# How a nanobody reads the acidic edge and helix of ADP-ribose 1''-phosphate phosphatase

The residue to look at first on this target is a glutamate. It sits on a strand beside a helix whose exposed face is largely small and greasy, so a binder here has to satisfy a negative charge and cover a hydrophobic surface at the same time. The target is ADP-ribose 1''-phosphate phosphatase from Eurotiales, possibly one domain of the full protein. The binder is a nanobody, numbered sequentially along the chain shown.

Target sequence: MDLPSVQSKITEIEGDLFHAPDGAALIHACNCQGSWGKGIAKAFKDKYPAAFAIYRSHCQNLLSSPRYRFEPAVQSEESHARSSRGVQLPEGTALIIPPQKRDSEANGKKHWIICLFTSRGFGRAVSPPDVIVRNTELAVADMTRQLAELQAGQSSEEESVEELWSCRFNAGLFGVPWERSRTVLEDAGLEVTVVRPHGG

Starting nanobody: QVQLVESGGGLVQPGGSLRLSCAASGFTISDYWMYWVRQAPGKGPEWLSHMYGSGSNIKYTDSVKGRFTISRDNAKNTLYLQMNSLKPDDTAVYYCVAVRFGRRLKMYWGQGTQVTVSS

That glutamate is Glu163 of the target. In the starting model, the binder's Arg103, in CDR3, forms a salt bridge with it, while Arg103's backbone hydrogen-bonds to target Glu191. Nearby, binder Phe101 and Leu105 pack against the target helix that carries Thr144, Leu147 and Gln151. Trp33 in CDR1 and Tyr52 in CDR2 reach toward target Ala188 and Gly189.

Everything below, the structures as well as the gains, losses and ties, is a computational estimate, not a measurement. Each mutant is compared with the reference, meaning the best design so far.

## CDR3 on the helix, CDR2 at Gly189

The outcome of Phe101→Leu is a predicted loss of binding to the target, so the reference keeps Phe101. In the reference, this CDR3 side chain packs on target Thr144, Leu147 and Leu190, and its backbone pairs with the backbone of Glu191. Leu101 keeps the backbone pairing and the contacts with Thr144 and Leu190, but loses Leu147. Elsewhere, binder Tyr35 lets go of target Ala148. Leucine is smaller than phenylalanine and has no ring, so it probably covers less of this greasy patch.

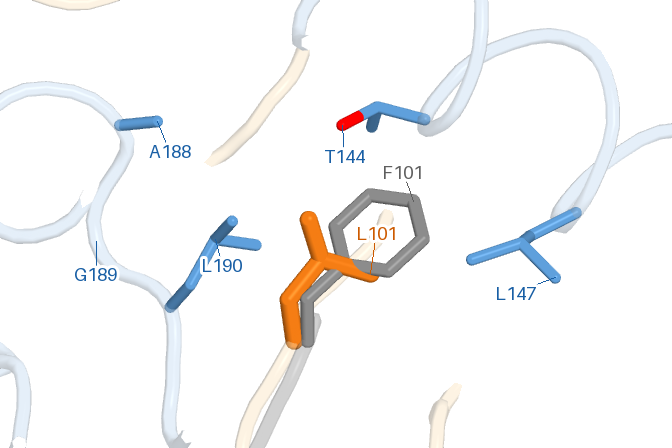
Close-up of Phe101→Leu, with the old side chain in gray, the new one in orange and target residues Thr144, Leu147, Ala188, Gly189 and Leu190 in blue. These views use one predicted model apiece and draw its polar contacts as dashes; some don't hold up in repeat predictions, and the text doesn't count them.

The Gly102→Arg/Arg103→His/Leu105→Ser mutant's predicted binding falls far short of the reference, which stays in place. All three positions are in CDR3. Gly102 only grazes target Glu191, Arg103 holds the Glu163 salt bridge and the backbone hydrogen bond to Glu191, and Leu105 packs on Leu147 and Gln151. The mutant has no dependable modelled arrangement, so its new contacts can't be read. One plausible contributor is Ser105, which is smaller and more polar than the leucine it replaces, but the three mutations can't be separated.

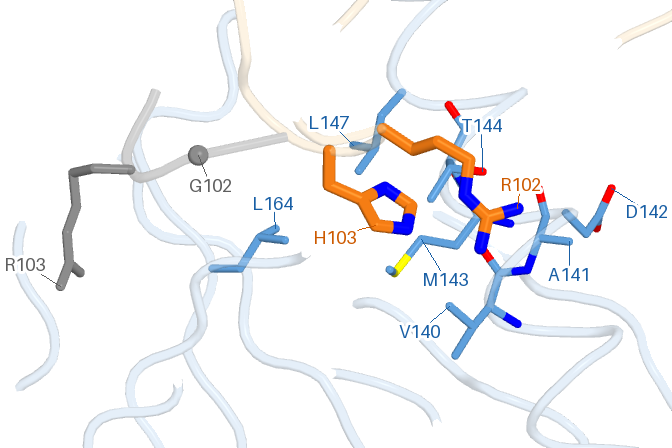
Close-up of Arg103→His and Gly102→Arg, with the variant laid onto the earlier design's pose and target residues Val140, Ala141, Asp142, Met143, Thr144, Leu147 and Leu164 drawn.

With Tyr52→Val/Phe101→Trp/Leu105→Val in place, the binder is predicted to bind the target much more loosely, and the mutant is set aside. In the reference, Tyr52 packs on target Ala188 and its side chain hydrogen-bonds to the backbone of Gly189. Phe101 and Leu105 cover the helix as described above. The model again fails to settle on a trustworthy placement. Valine's side chain cannot hydrogen-bond, so the link to Gly189 is probably gone, though how much of the drop that explains is unknown.

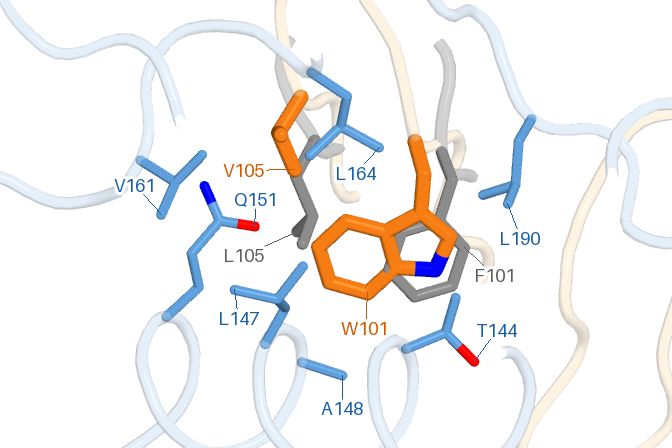
Close-up of Phe101→Trp and Leu105→Val, with target residues Thr144, Leu147, Ala148, Gln151, Val161, Leu164 and Leu190 drawn.

So here's the deal with the Asp31→Glu/Tyr52→Trp/Leu105→Tyr mutant: it is predicted to bind the target far worse, and the reference is unchanged. Asp31, in CDR1, makes only slight contact with target Ser5 and Val6. Tyr52 and Leu105 have the larger roles, at Ala188/Gly189 and Leu147/Gln151. Here too the predicted pose is too uncertain to interpret. Size may be part of the problem, since all three new side chains are larger than the old ones, but no single mutation can be blamed.

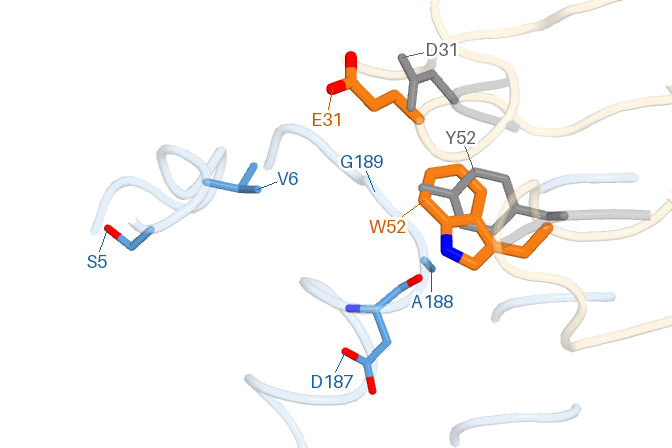
Close-up of Tyr52→Trp and Asp31→Glu, with target residues Ser5, Val6, Asp187, Ala188 and Gly189 drawn.

## The CDR3 tip near Val6 and Glu191

The Gly102→Leu mutant looks like a better binder than the reference, by a plain predicted margin, and becomes the new reference. Gly102 has no side chain to offer and merely brushes target Glu191. Leu102 packs on target Val6, and neighboring Arg103 now forms a salt bridge with Glu191 as well as Glu163. The likely reason is simple: a hydrophobic side chain now meets a hydrophobic target residue where there was none before.

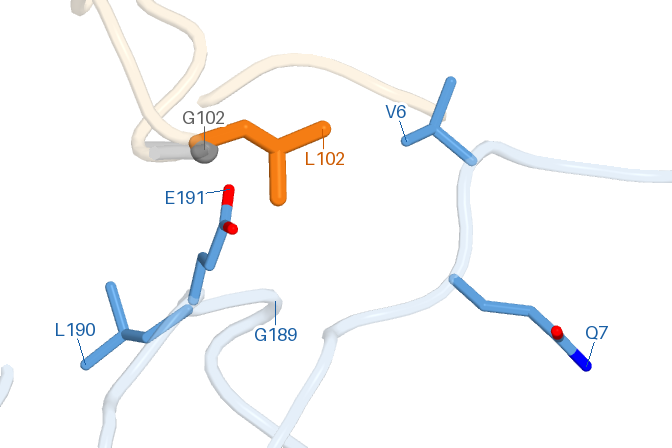
Close-up of Gly102→Leu, with target residues Val6, Gln7, Gly189, Leu190 and Glu191 drawn.

Our calculations indicate that Ile58→Leu/Arg100→Lys/Leu105→Ile favors complex formation with the target, again by a plain margin, and this mutant becomes the reference. The contacts don't make the reason obvious. Position 58, in CDR2, has no steady target contact before or after. Arg100 packs on target Val6, whereas Lys100 only skims Gln7. Leu105 packs on Gln151, whereas Ile105 touches Leu147 and Gln151 lightly. The one visible gain is at unchanged Tyr52, which now also packs on target Asp187. The three mutations share the credit.

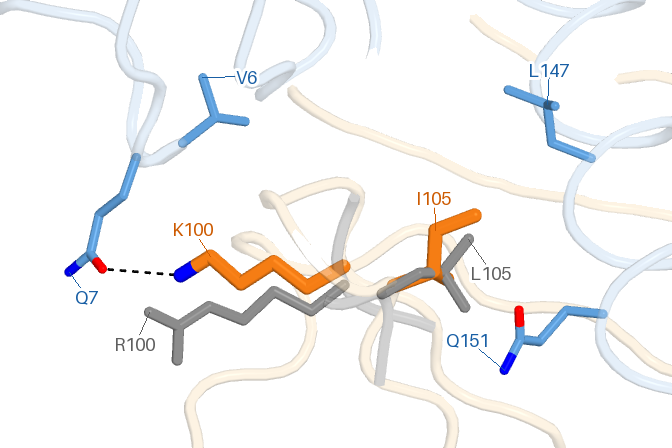
Close-up of Leu105→Ile and Arg100→Lys, with target residues Val6, Gln7, Leu147 and Gln151 drawn.

## Trp33, Asp187 and the glutamate pair

The outcome of Tyr35→Gly/Ser56→Lys/Arg103→Lys is a large predicted gain in binding to the target, and the mutant becomes the reference. Tyr35, in CDR1, had packed on target Arg145 and Ala148; Gly35 touches nothing steadily. Trp33 takes over those two residues and hydrogen-bonds to Thr144, giving up its packing on Ala141 and Ala188 and its hydrogen bond to the Ala188 backbone. In CDR2, Ser56 had no steady contact, while Lys56 packs on target Asp187 and forms a salt bridge with it. Lys103 keeps the Glu163 salt bridge and the backbone hydrogen bond to Glu191, but drops the salt bridge to Glu191. The new pairing of opposite charges at Asp187 probably helps, although the three mutations arrive together and none can claim the gain alone.

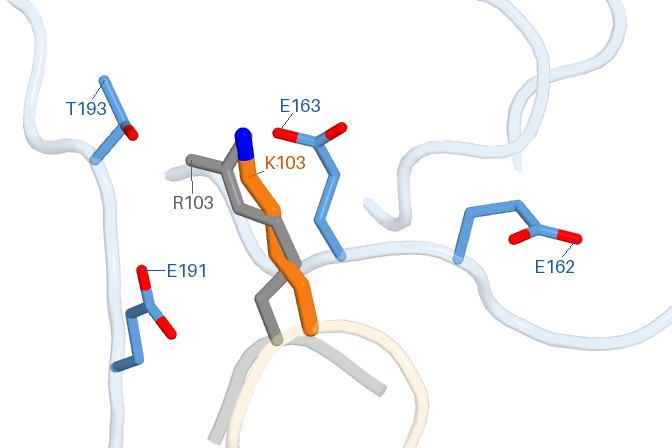
Close-up of Arg103→Lys, with target residues Glu162, Glu163, Glu191 and Thr193 drawn.

The Leu58→Thr/Lys103→Arg/Ile105→Leu mutant's predicted binding is far below that of the reference, which is retained. In this reference, Leu58 packs on target Glu137 and Ala141; Thr58 has no steady contact. Arg103 keeps the Glu163 salt bridge and the backbone hydrogen bond to Glu191, adds a salt bridge to Glu191, and loses its packing on Glu163. Leu105 packs on Gln151 just as Ile105 did. The clearest loss is at position 58, but these contacts alone don't account for so large a drop.

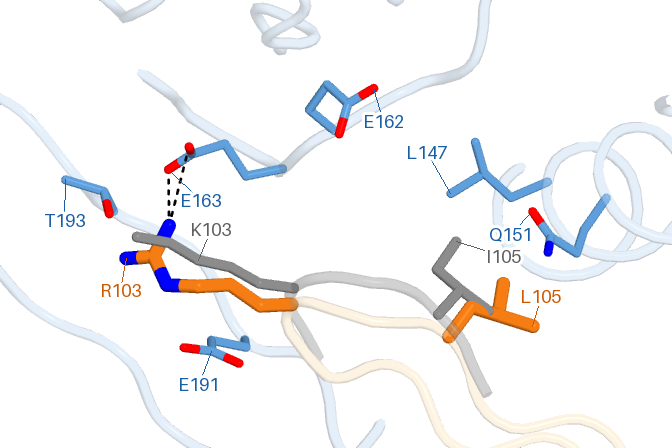
Close-up of Lys103→Arg and Ile105→Leu, with target residues Leu147, Gln151, Glu162, Glu163, Glu191 and Thr193 drawn.

With Trp33→His/Lys100→Asn/Met107→Leu in place, the binder is predicted to bind the target much more loosely, so the reference stands. Trp33 hydrogen-bonds to target Thr144 and packs on Thr144, Arg145 and Ala148. His33 packs only on Thr144 and hydrogen-bonds to the backbone of Ala188. Position 100 has no steady contact either way, and Leu107 keeps Gln151 and Ala152 but loses Ala148. The whole pose shifts: binder Trp47 leaves Arg145, His50 trades Ala141 for Thr144, and Ser54 loses its hydrogen bond to the Asp187 backbone, while Asn57 and Val99 pick up Ala141 and Ala148. Histidine is smaller than tryptophan and likely covers less of the helix, but the mutations remain entangled.

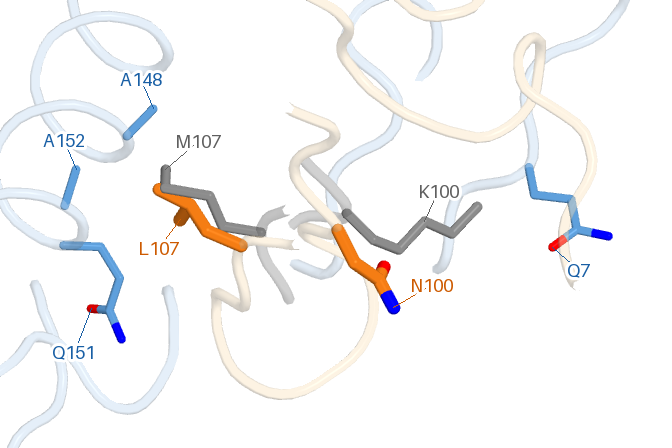
Close-up of Met107→Leu and Lys100→Asn, with target residues Gln7, Ala148, Gln151 and Ala152 drawn.

## CDR2 along the helix and Asp187

So here's the deal with the Ser54→Tyr mutant: it is predicted to bind the target far worse, and it is not carried forward. Ser54's side chain hydrogen-bonds to the backbone of target Asp187. Tyr54 makes no steady contact, and the binder shifts. Trp33 returns to Ala141 and Ala188, including a hydrogen bond to the Ala188 backbone, and loses Thr144, Arg145 and Ala148. Tyrosine is much bulkier than serine, so it probably doesn't fit here without moving the binder. This is a single mutation, so the predicted loss belongs to it.

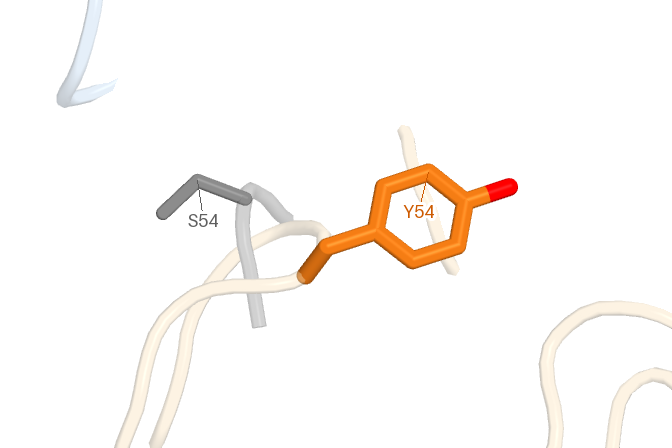
Close-up of Ser54→Tyr, with the old binder laid onto the new pose and no target residue close enough to be drawn.

The Lys103→Arg mutant looks like neither a better nor a worse binder than the reference in these predictions, and Lys103 stays. Both side chains pack on target Glu163 and form a salt bridge with it, and both backbones hydrogen-bond to Glu191. The shared positive charge is the likely reason they are interchangeable. It also suggests that Arg103 alone doesn't explain the failure of the earlier triple mutant with Thr58 and Leu105.

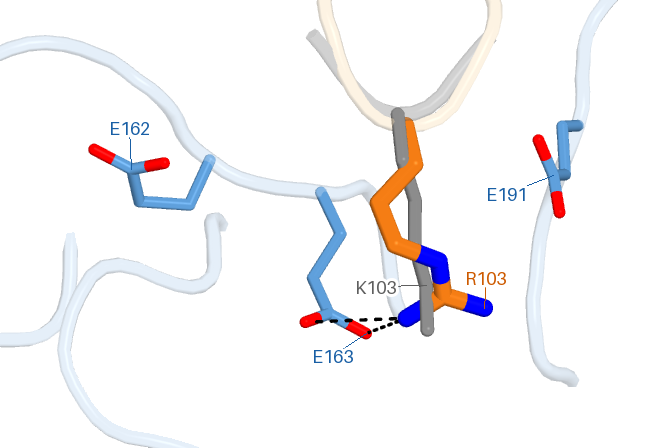
Close-up of Lys103→Arg, with target residues Glu162, Glu163 and Glu191 drawn.

Our calculations indicate that Leu58→Asn is neutral toward complex formation with the target, and the reference keeps Leu58. Asn58 loses the packing on target Glu137 and Ala141. Around it, Lys59 gains packing on Ala141 but loses its salt bridge with Asp142, and Lys65 loses its hydrogen bond to the Phe70 backbone. The contacts don't explain why these losses carry no predicted cost. They do caution against treating every modelled contact as valuable.

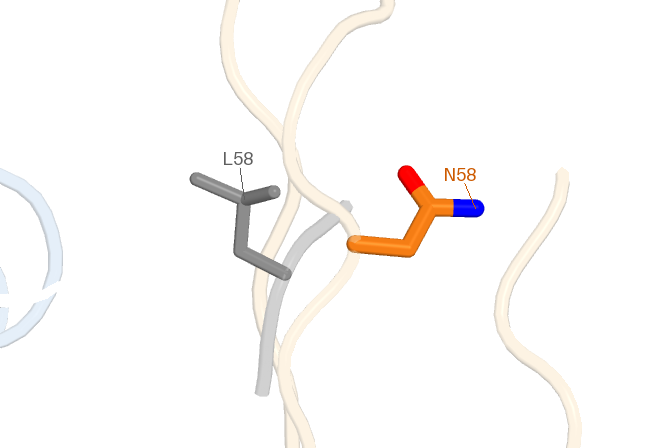
Close-up of Leu58→Asn, with the old binder laid onto the new pose and no target residue close enough to be drawn.

## Neighbors of Trp33 and the CDR3 flank

The outcome of His50→Trp/Val99→Gln/Leu102→Tyr is a large predicted loss of binding to the target, and the reference holds. His50, in CDR2, packs on target Ala141. Trp50 instead takes the very contacts Trp33 had: the hydrogen bond to Thr144 and the packing on Thr144, Arg145 and Ala148. Trp33 moves to Ala141 and Ala188 as the pose shifts. Gln99 packs on Ala148 and hydrogen-bonds to Gln151, where Val99 made only faint contact with Ala148, and Tyr102 packs on Glu191 as Leu102 did. The bulk of a second tryptophan may be what displaces Trp33, though the other two mutations can't be excluded.

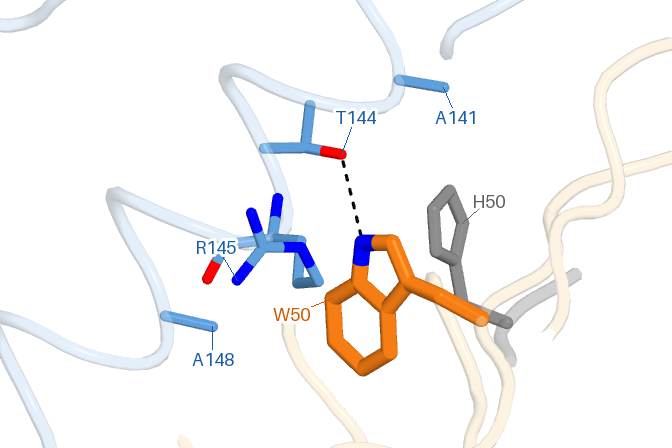
Close-up of His50→Trp, with target residues Ala141, Thr144, Arg145 and Ala148 drawn.

The Tyr52→Val/Ser54→Asp/Ile105→Phe mutant's predicted binding is far weaker than that of the reference, which remains. Tyr52 packs on target Ala141, Asp187 and Ala188 and hydrogen-bonds to the Ala141 backbone; Val52 keeps only Ala188. Asp54 lacks Ser54's hydrogen bond to the Asp187 backbone. Phe105 leaves Gln151 for the greasier Leu147, Val161 and Leu164. The pose shifts, Lys56 loses its packing and salt bridge with Asp187, and Leu58 loses Glu137. Asn57 gains a hydrogen bond to the Asp187 backbone, and Arg104 a backbone pairing with Glu162. Placing negative Asp54 near negative Asp187 is probably unfavorable, but the blame is shared.

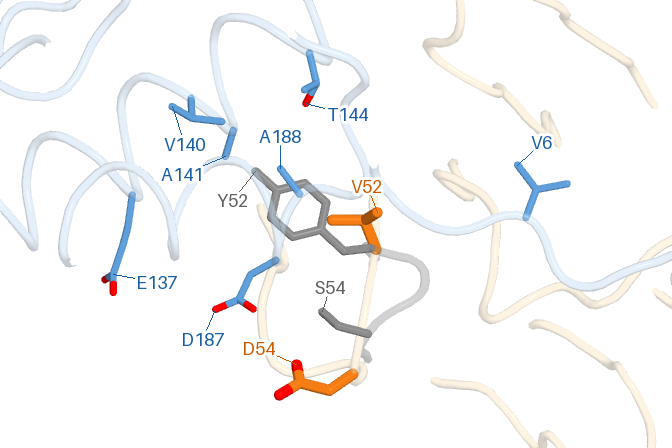
Close-up of Tyr52→Val and Ser54→Asp, with target residues Val6, Glu137, Val140, Ala141, Thr144, Asp187 and Ala188 drawn.

With Ser30→Lys/Leu102→Val/Ile105→Pro in place, the binder is predicted to bind the target as before, and the reference is kept. Ser30, in CDR1, lightly touches target Ser5; Lys30 has no steady contact. Val102 meets Glu162 and Glu191 only lightly, where Leu102 packs on Glu191. Pro105 swaps packing on Gln151 for light contact with Gln151, Val161 and Glu162. Arg104 gains a backbone pairing with Glu162, while Lys59 and Lys65 lose their links to Asp142 and the Phe70 backbone. Gains and losses may offset one another, so this doesn't prove each mutation harmless.

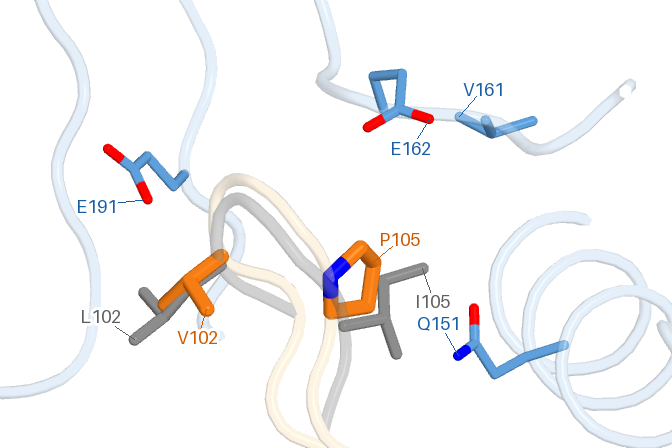
Close-up of Ile105→Pro and Leu102→Val, with target residues Gln151, Val161, Glu162 and Glu191 drawn.

So here's the deal with the Ser30→Ala mutant: it is predicted to bind the target about the same, and Ser30 stays. The serine's light touch on target Ser5 disappears with alanine. Such a marginal contact probably contributes little.

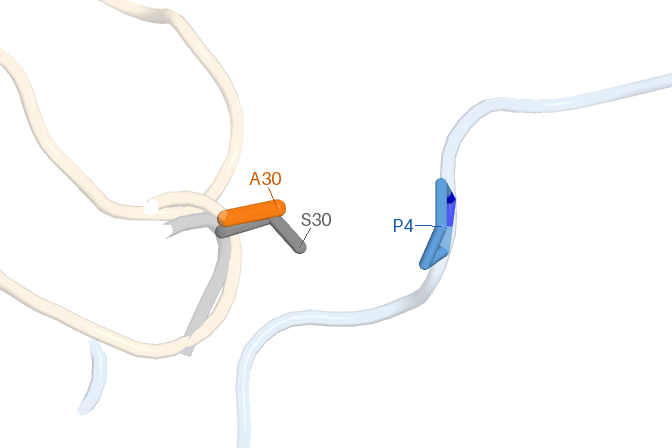
Close-up of Ser30→Ala, with target residue Pro4 drawn.

## What this target wants from a binder

The overall best design is the mutant that introduced Gly35, Lys56 and Lys103, on top of Leu102, Leu58, Lys100 and Ile105. It is predicted to bind far better than the starting nanobody.

Best design: QVQLVESGGGLVQPGGSLRLSCAASGFTISDYWMGWVRQAPGKGPEWLSHMYGSGKNLKYTDSVKGRFTISRDNAKNTLYLQMNSLKPDDTAVYYCVAVKFLKRIKMYWGQGTQVTVSS

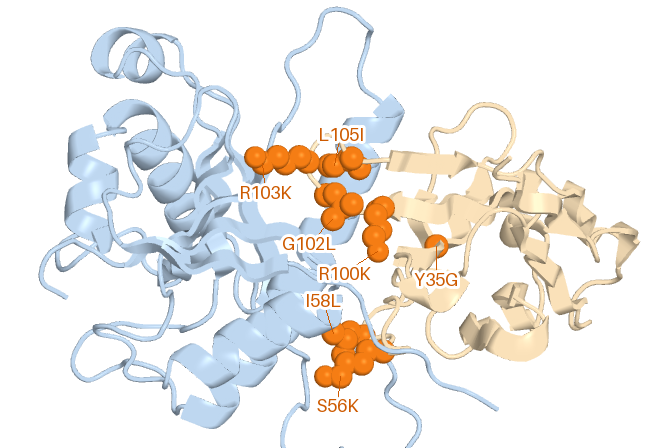
The whole complex, with the target in pale blue, the binder in pale orange and the side chains that differ from the start shown as orange spheres.

The predictions favor a positive charge at binder position 103, facing target Glu163; lysine and arginine serve equally well in the best design. They favor phenylalanine at 101 over leucine, against Thr144, Leu147 and Leu190, and leucine at 102 over glycine. Position 54 needs something small that can hydrogen-bond to the Asp187 backbone: serine suits it, and tyrosine is strongly disfavored.

Other lessons are less certain because the mutations came in groups. Lys56 opposite Asp187, Trp33 on the helix and Tyr52 near Ala141 and Ala188 all look worth keeping, as does His50 beside Trp33. Isoleucine works at 105, but its own contribution is never isolated. Positions 30 and 58 look forgiving: Ser30→Ala and Leu58→Asn each change nothing noticeable.

What the predictions advise against is bulk at position 54, and more tentatively a negative charge there or a second tryptophan at 50. Several of the large predicted losses come with a shifted pose, so a new side chain here is best judged by whether it leaves Trp33 on Thr144, Arg145 and Ala148 as well as by the contacts it makes itself.